User: The target is a PDZ domain-containing protein from Deuterostomia.

Target sequence: MDSFKVVLEGPAPWGFRLQGGKDFNVPLSISRLTPGGKAAQAGVSVGDWVLSIDGENAGGLTHIEAQNKIRACGERLSLGLSRAQPPQSKPQKLH

Starting minibinder: GKSLIEQLESLIDYDDEQDPFYNKLDTAVQFFAYIKMGKTDIAENAHNKLKSFFKDHKNDPRLQKAKPIIIELIKEYLPDYDLQEVLNQ

Model: All structures and changes in binding discussed here come from prediction, not measurement.

User: The first round is K24L+M37Q. The binder's K24 grazes the target's I64, and its M37 rests on the target's Q92 and L94. What happens?

Model: It ranks level with the starting design, which remains the template. L24 packs on the target's I64, while Q37 has no steady contact. The gain and loss may cancel, or neither may matter much.

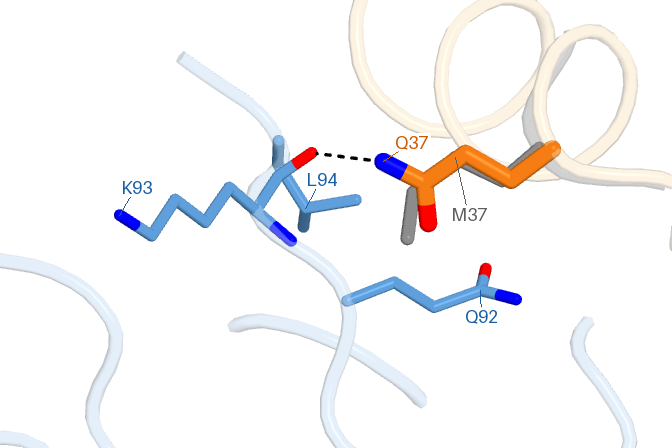
M37Q beside the target's Q92, K93 and L94, with the old side chain gray, the new one orange and target residues blue. Each close-up shows one of several predicted models, with close polar atoms joined by dashes; the description keeps to bonds found in a majority of the models.

User: What about D16N+I42V+N45Q? D16 brushes the target's R17, I42 packs on its F24, and N45 hydrogen-bonds to its D23 backbone.

Model: That ranks far lower. V42 still meets the target's F24, but N16 loses touch and Q45 packs without the hydrogen bond. The binder's D13 and Y14 also lose their backbone bonds to the target's R17. These losses probably outweigh new bonds to the target's H63, though no single edit can be blamed.

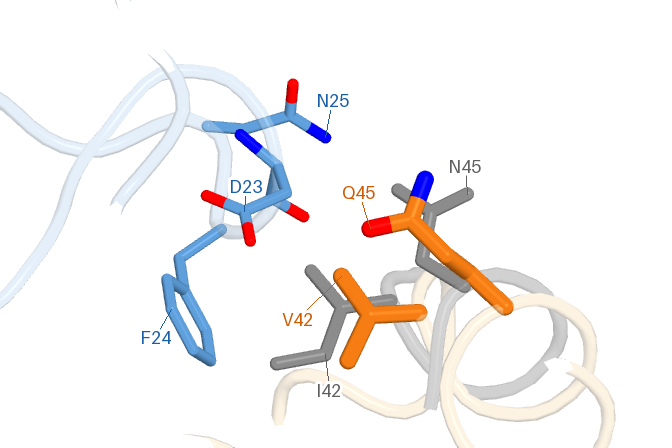
I42V and N45Q with the target's D23, F24 and N25.

User: And D15W, where the loop aspartate only skims the target's T34?

Model: The design ranks lower. W15 packs on T34, but the binder's Y14 loses its backbone bond to the target's R17. The bulky ring may pull the loop out of position.

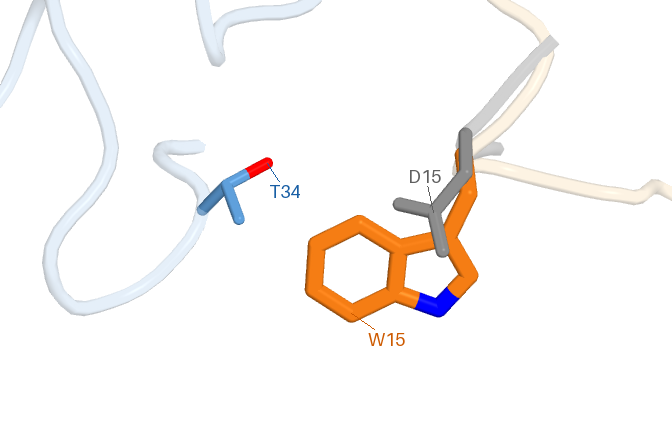
D15W next to the target's T34.

User: Next is I42Q+K49Q. I42 sits on the target's F24, and K49 lightly touches its D23.

Model: The pair ranks far lower. Q42 keeps the F24 contact and bonds to the target's backbone at D23 and F24, while Q49 has no steady partner. The binder's K39 comes off the target's N25. A polar amide may cover an aromatic ring less well than isoleucine, but the edits are not separated.

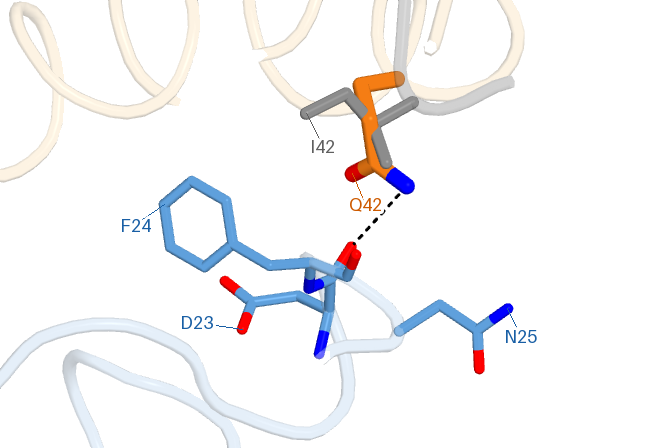
I42Q with the target's D23, F24 and N25.

User: How does E17W+F31N fare? E17 packs on the target's P13 and W14 and bonds to the backbone of its W14 and G15. F31 packs on its D23 and F24.

Model: It ranks far lower, and the predicted pose is too uncertain to read contacts from. Plausibly, tryptophan cannot replace the carboxylate's bonds and asparagine cannot replace the ring's nonpolar surface.

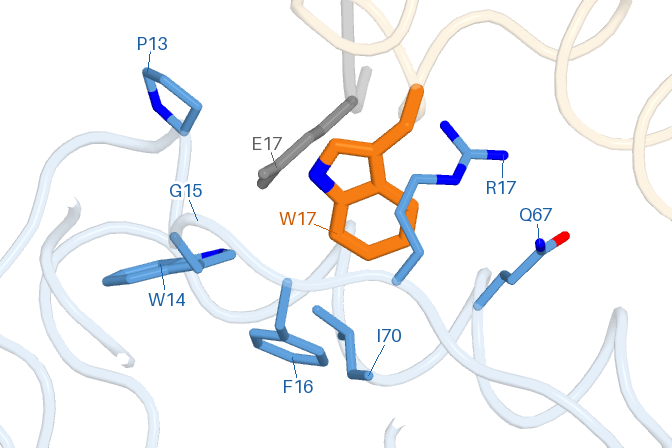
E17W near the target's P13 to R17, Q67 and I70.

User: What does E17A do alone, at that same contact with the target's P13 to G15?

Model: Alanine ranks lower. It merely grazes the target's R71, and the binder's D13 and Y14 lose their backbone bonds to the target's R17. In PDZ domains, a loop like this one typically holds a peptide's terminal carboxylate, so the binder's E17 may mimic that group and anchor its own loop.

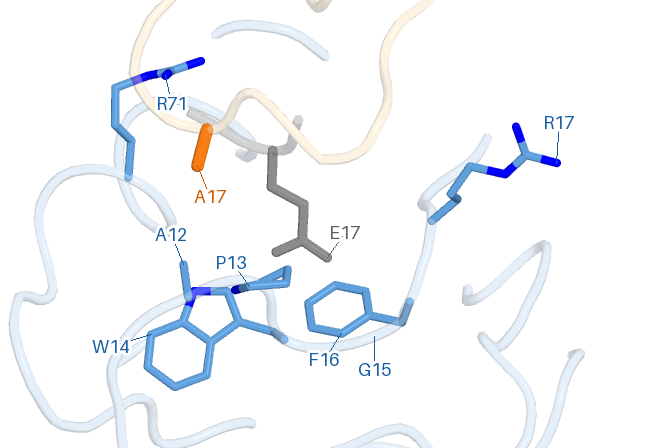
E17A with the target's A12 to R17 and R71.

User: Then Y14F? Y14 packs on the target's R17 and R32, and its backbone bonds to R17.

Model: The ranking is essentially unchanged, so the template stays. F14 keeps all those contacts, suggesting that the ring and backbone do the work and the hydroxyl is dispensable.

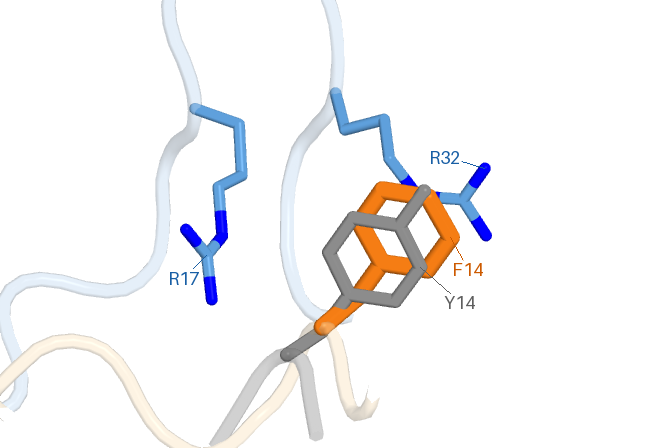
Y14F against the target's R17 and R32.

User: Consider N23Y+N45A. The binder's N23 bonds to the target's R17 and packs on its Q67, while N45 bonds to the target's D23 backbone.

Model: This one ranks lower. Y23 packs on the target's Q67 and R71 and bonds to its N68 and R71, but gives up R17. A45 hardly reaches the target. The new contacts apparently do not repay the two original hydrogen bonds.

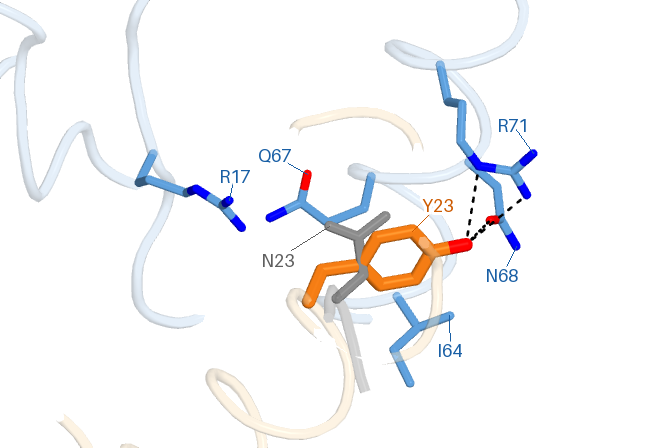
N23Y among the target's R17, I64, Q67, N68 and R71.

User: What of F31L+Y34H? F31 lies on the target's D23 and F24, and Y34 on its F24, V26 and L94.

Model: Together they rank far lower. L31 keeps only the target's F24, and H34 its F24 and V26. The binder's Y14 also loses its backbone bond. Smaller side chains, one of them more polar, probably cover this hydrophobic patch less well.

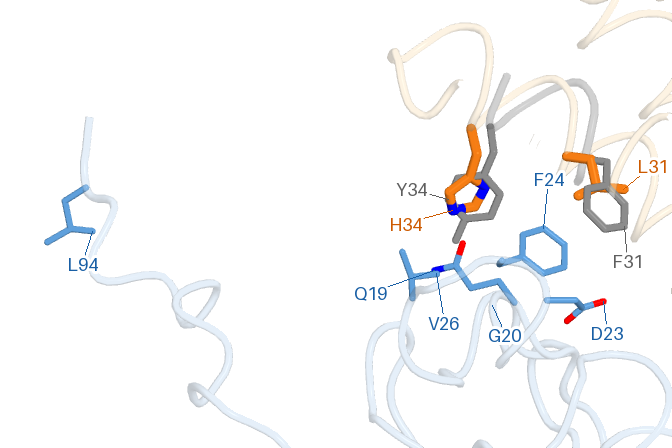
Y34H and F31L with the target's Q19, G20, D23, F24, V26 and L94.

User: And F31L by itself, replacing that ring on the target's D23 and F24?

Model: It ranks lower, though less severely, implying that Y34H adds to the previous drop. L31 again keeps only the target's F24, the binder's T27 leaves that ring, and its Y14 loses the backbone bond. A salt bridge from the binder's K49 to the target's D23 does not seem to compensate.

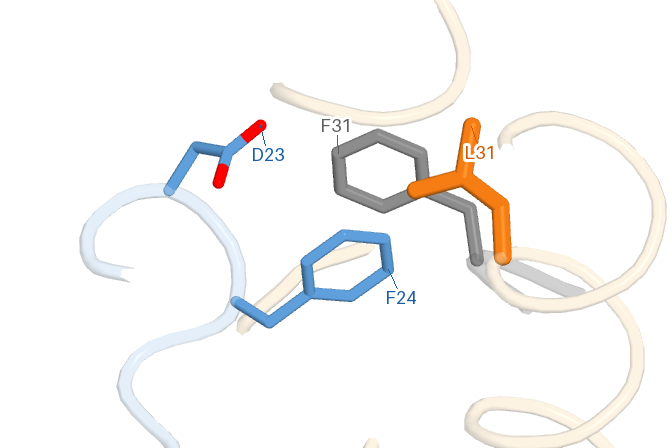
F31L beside the target's D23 and F24.

User: Next comes D15E+Q18G+R62K. D15 skims the target's T34, Q18 packs on its A12 and R71, and R62 has no steady contact.

Model: The trio ranks lower. E15 only brushes the target's P13 and T34, G18 scarcely meets its R71, and K62 stays uninvolved. Glycine removes packing and may loosen the loop, a likely but unisolated cause.

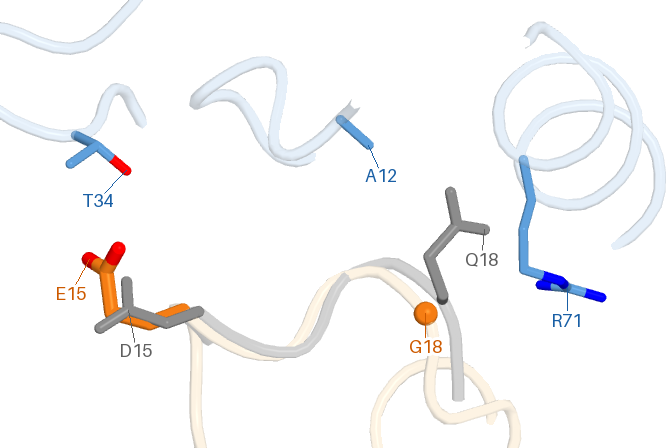
Q18G and D15E with the target's A12, T34 and R71.

User: How about E9T+D13E+Y14R? E9 bonds to and packs on the target's H95. D13 and Y14 make backbone bonds to its R17, and Y14 packs on its R17 and R32.

Model: The result ranks far lower. T9 and R14 retain only glancing contacts, E13 has no steady one, and both backbone bonds disappear. An arginine facing two target arginines may be repelled, although the other edits could contribute.

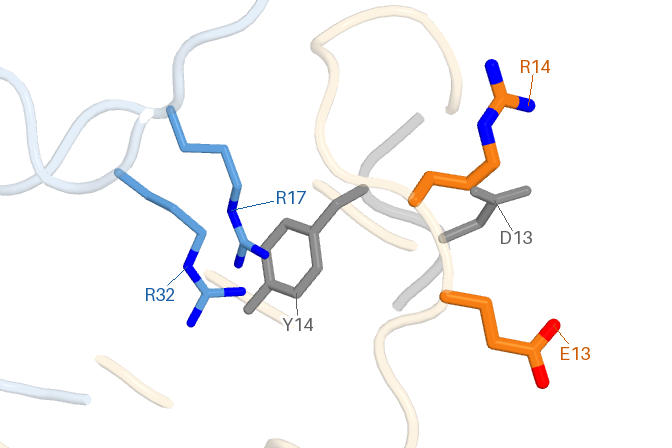
Y14R and D13E near the target's R17 and R32.

User: What happens with Q18H, where glutamine packs on the target's A12 and R71?

Model: Histidine ranks lower. It packs on the same two residues, so the contacts do not explain the drop.

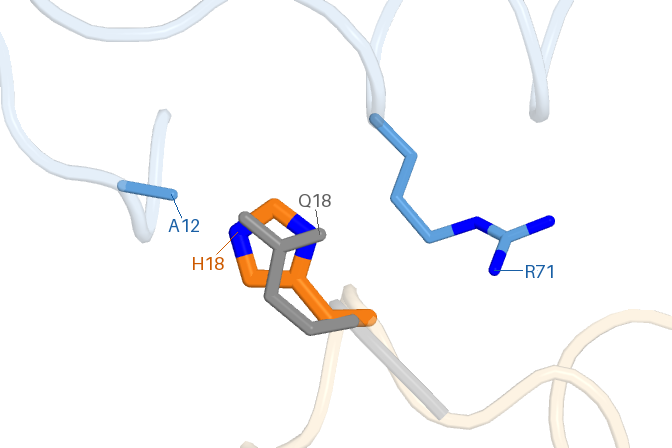
Q18H with the target's A12 and R71.

User: And F31M, at the binder's contact with the target's D23 and F24?

Model: Methionine ranks far lower. Like leucine, it keeps F24 and loses D23, and here the binder's Q30 also stops packing on the target's F24. Hydrophobicity alone seems insufficient: the site appears to suit a broad, rigid ring.

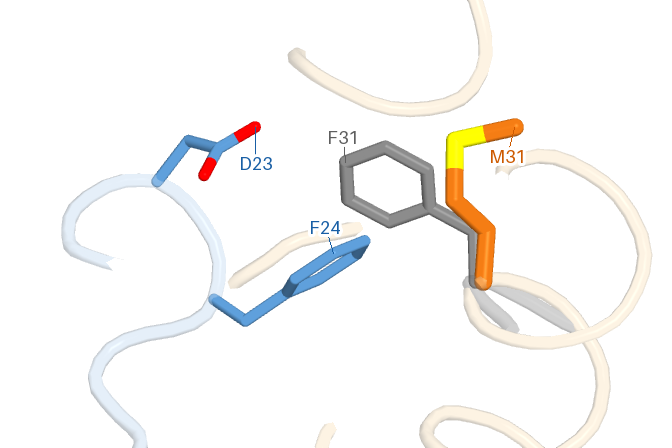
F31M beside the target's D23 and F24.

User: Now E17L+Q18E+M37Y. E17 holds the target's P13 to G15 loop, Q18 packs on its A12 and R71, and M37 on its Q92 and L94.

Model: This ranks far lower, with no reliable placement of the binder. Losing the carboxylate at binder position 17 is a plausible cause, consistent with E17A, but the other edits may share the blame.

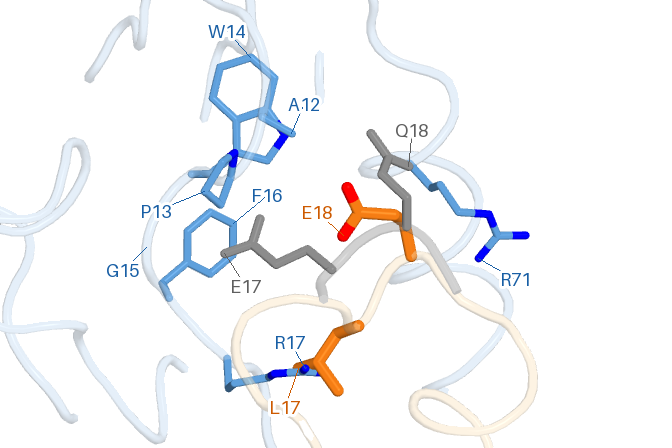
E17L and Q18E, laid onto the template's pose, with the target's A12 to R17 and R71.

User: What about D26E+Y34F+F53L? The binder's D26 grazes the target's R17, L18, H63 and Q67. Y34 packs on the target's F24, V26 and L94, and F53 has no steady contact.

Model: It ranks higher and becomes the template. E26 forms a salt bridge with the target's R17, probably thanks to its longer reach. F34 keeps the target's F24 and V26, L53 stays out of contact, and the binder's D13 loses its backbone bond. The bridge is an attractive explanation, but no edit is tested alone.

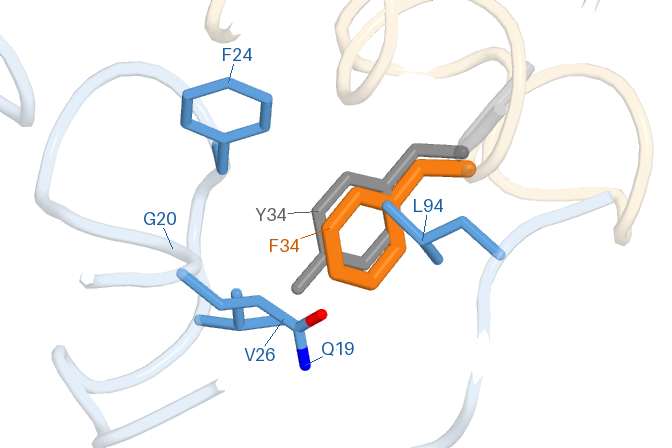
Y34F with the target's Q19, G20, F24, V26 and L94.

User: On that template, how does T27I do? T27 packs on the target's F24.

Model: Isoleucine ranks higher and is carried forward. It packs on the target's F24, H63 and I64, although the binder's Q18 leaves the target's R71. A larger, nonpolar side chain likely fills the space among those three residues better.

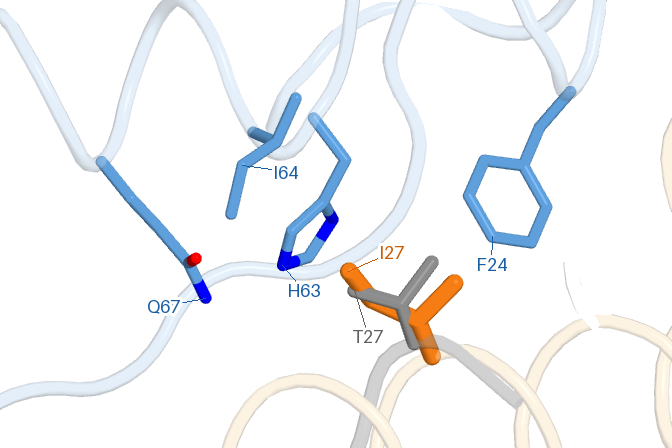
T27I among the target's F24, H63, I64 and Q67.

User: And P20D+K49F? P20 has no steady contact, and K49 lightly touches the target's D23 and I64.

Model: The pair ranks higher, and both edits join the template. D20 makes a salt bridge with the target's R71, the binder's Q18 regains its packing there, and F49 has no steady target contact. Charge pairing probably helps, though F49 could act within the binder.

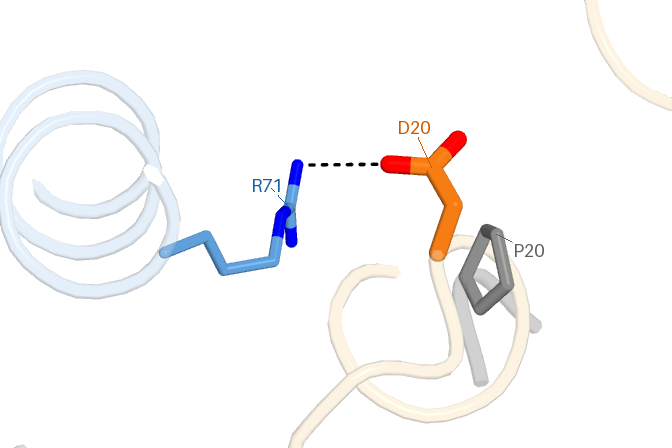
P20D facing the target's R71.

User: Which design is best overall, and what does this target want?

Model: The best carries P20D+D26E+T27I+Y34F+K49F+F53L. It ranks far higher than the start, with a confidently predicted interface.

Final sequence: GKSLIEQLESLIDYDDEQDDFYNKLEIAVQFFAFIKMGKTDIAENAHNFLKSLFKDHKNDPRLQKAKPIIIELIKEYLPDYDLQEVLNQ

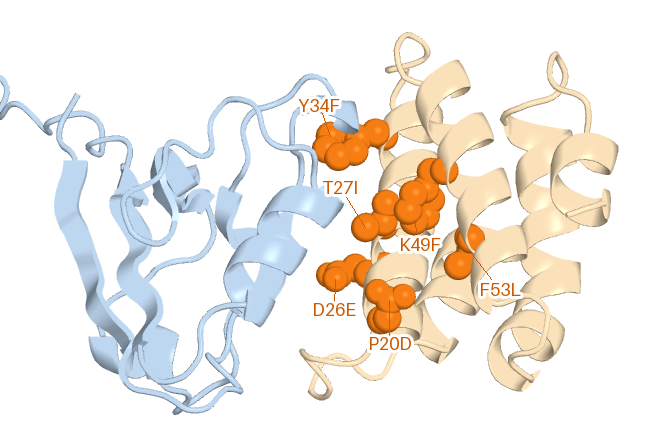
The final complex, with the target pale blue, the binder pale orange and side chains that differ from the start as orange spheres.

The predictions favor nonpolar cover around the target's F24: phenylalanine at binder position 31, isoleucine at 27 and, on evidence from combined edits, phenylalanine or tyrosine at 34 and isoleucine at 42. Nearby, the binder's Q30 and N45 bond to the target's backbone, though their separate value is untested.

They also favor the binder's E17 against the target's W14 to F16 backbone, glutamine at 18, and an aromatic ring at 14 on the target's R17 and R32. Acidic side chains appear to suit the target's arginines, with the binder's E26 meeting R17, D20 meeting R71 and E9 meeting R32.

The predictions argue against removing the binder's E17 carboxylate, replacing its F31 ring or putting tryptophan at 15. Less certainly, they disfavor a positive charge at 14, histidine at 34, and added contacts that cost the binder's Y14 its backbone bond to the target's R17.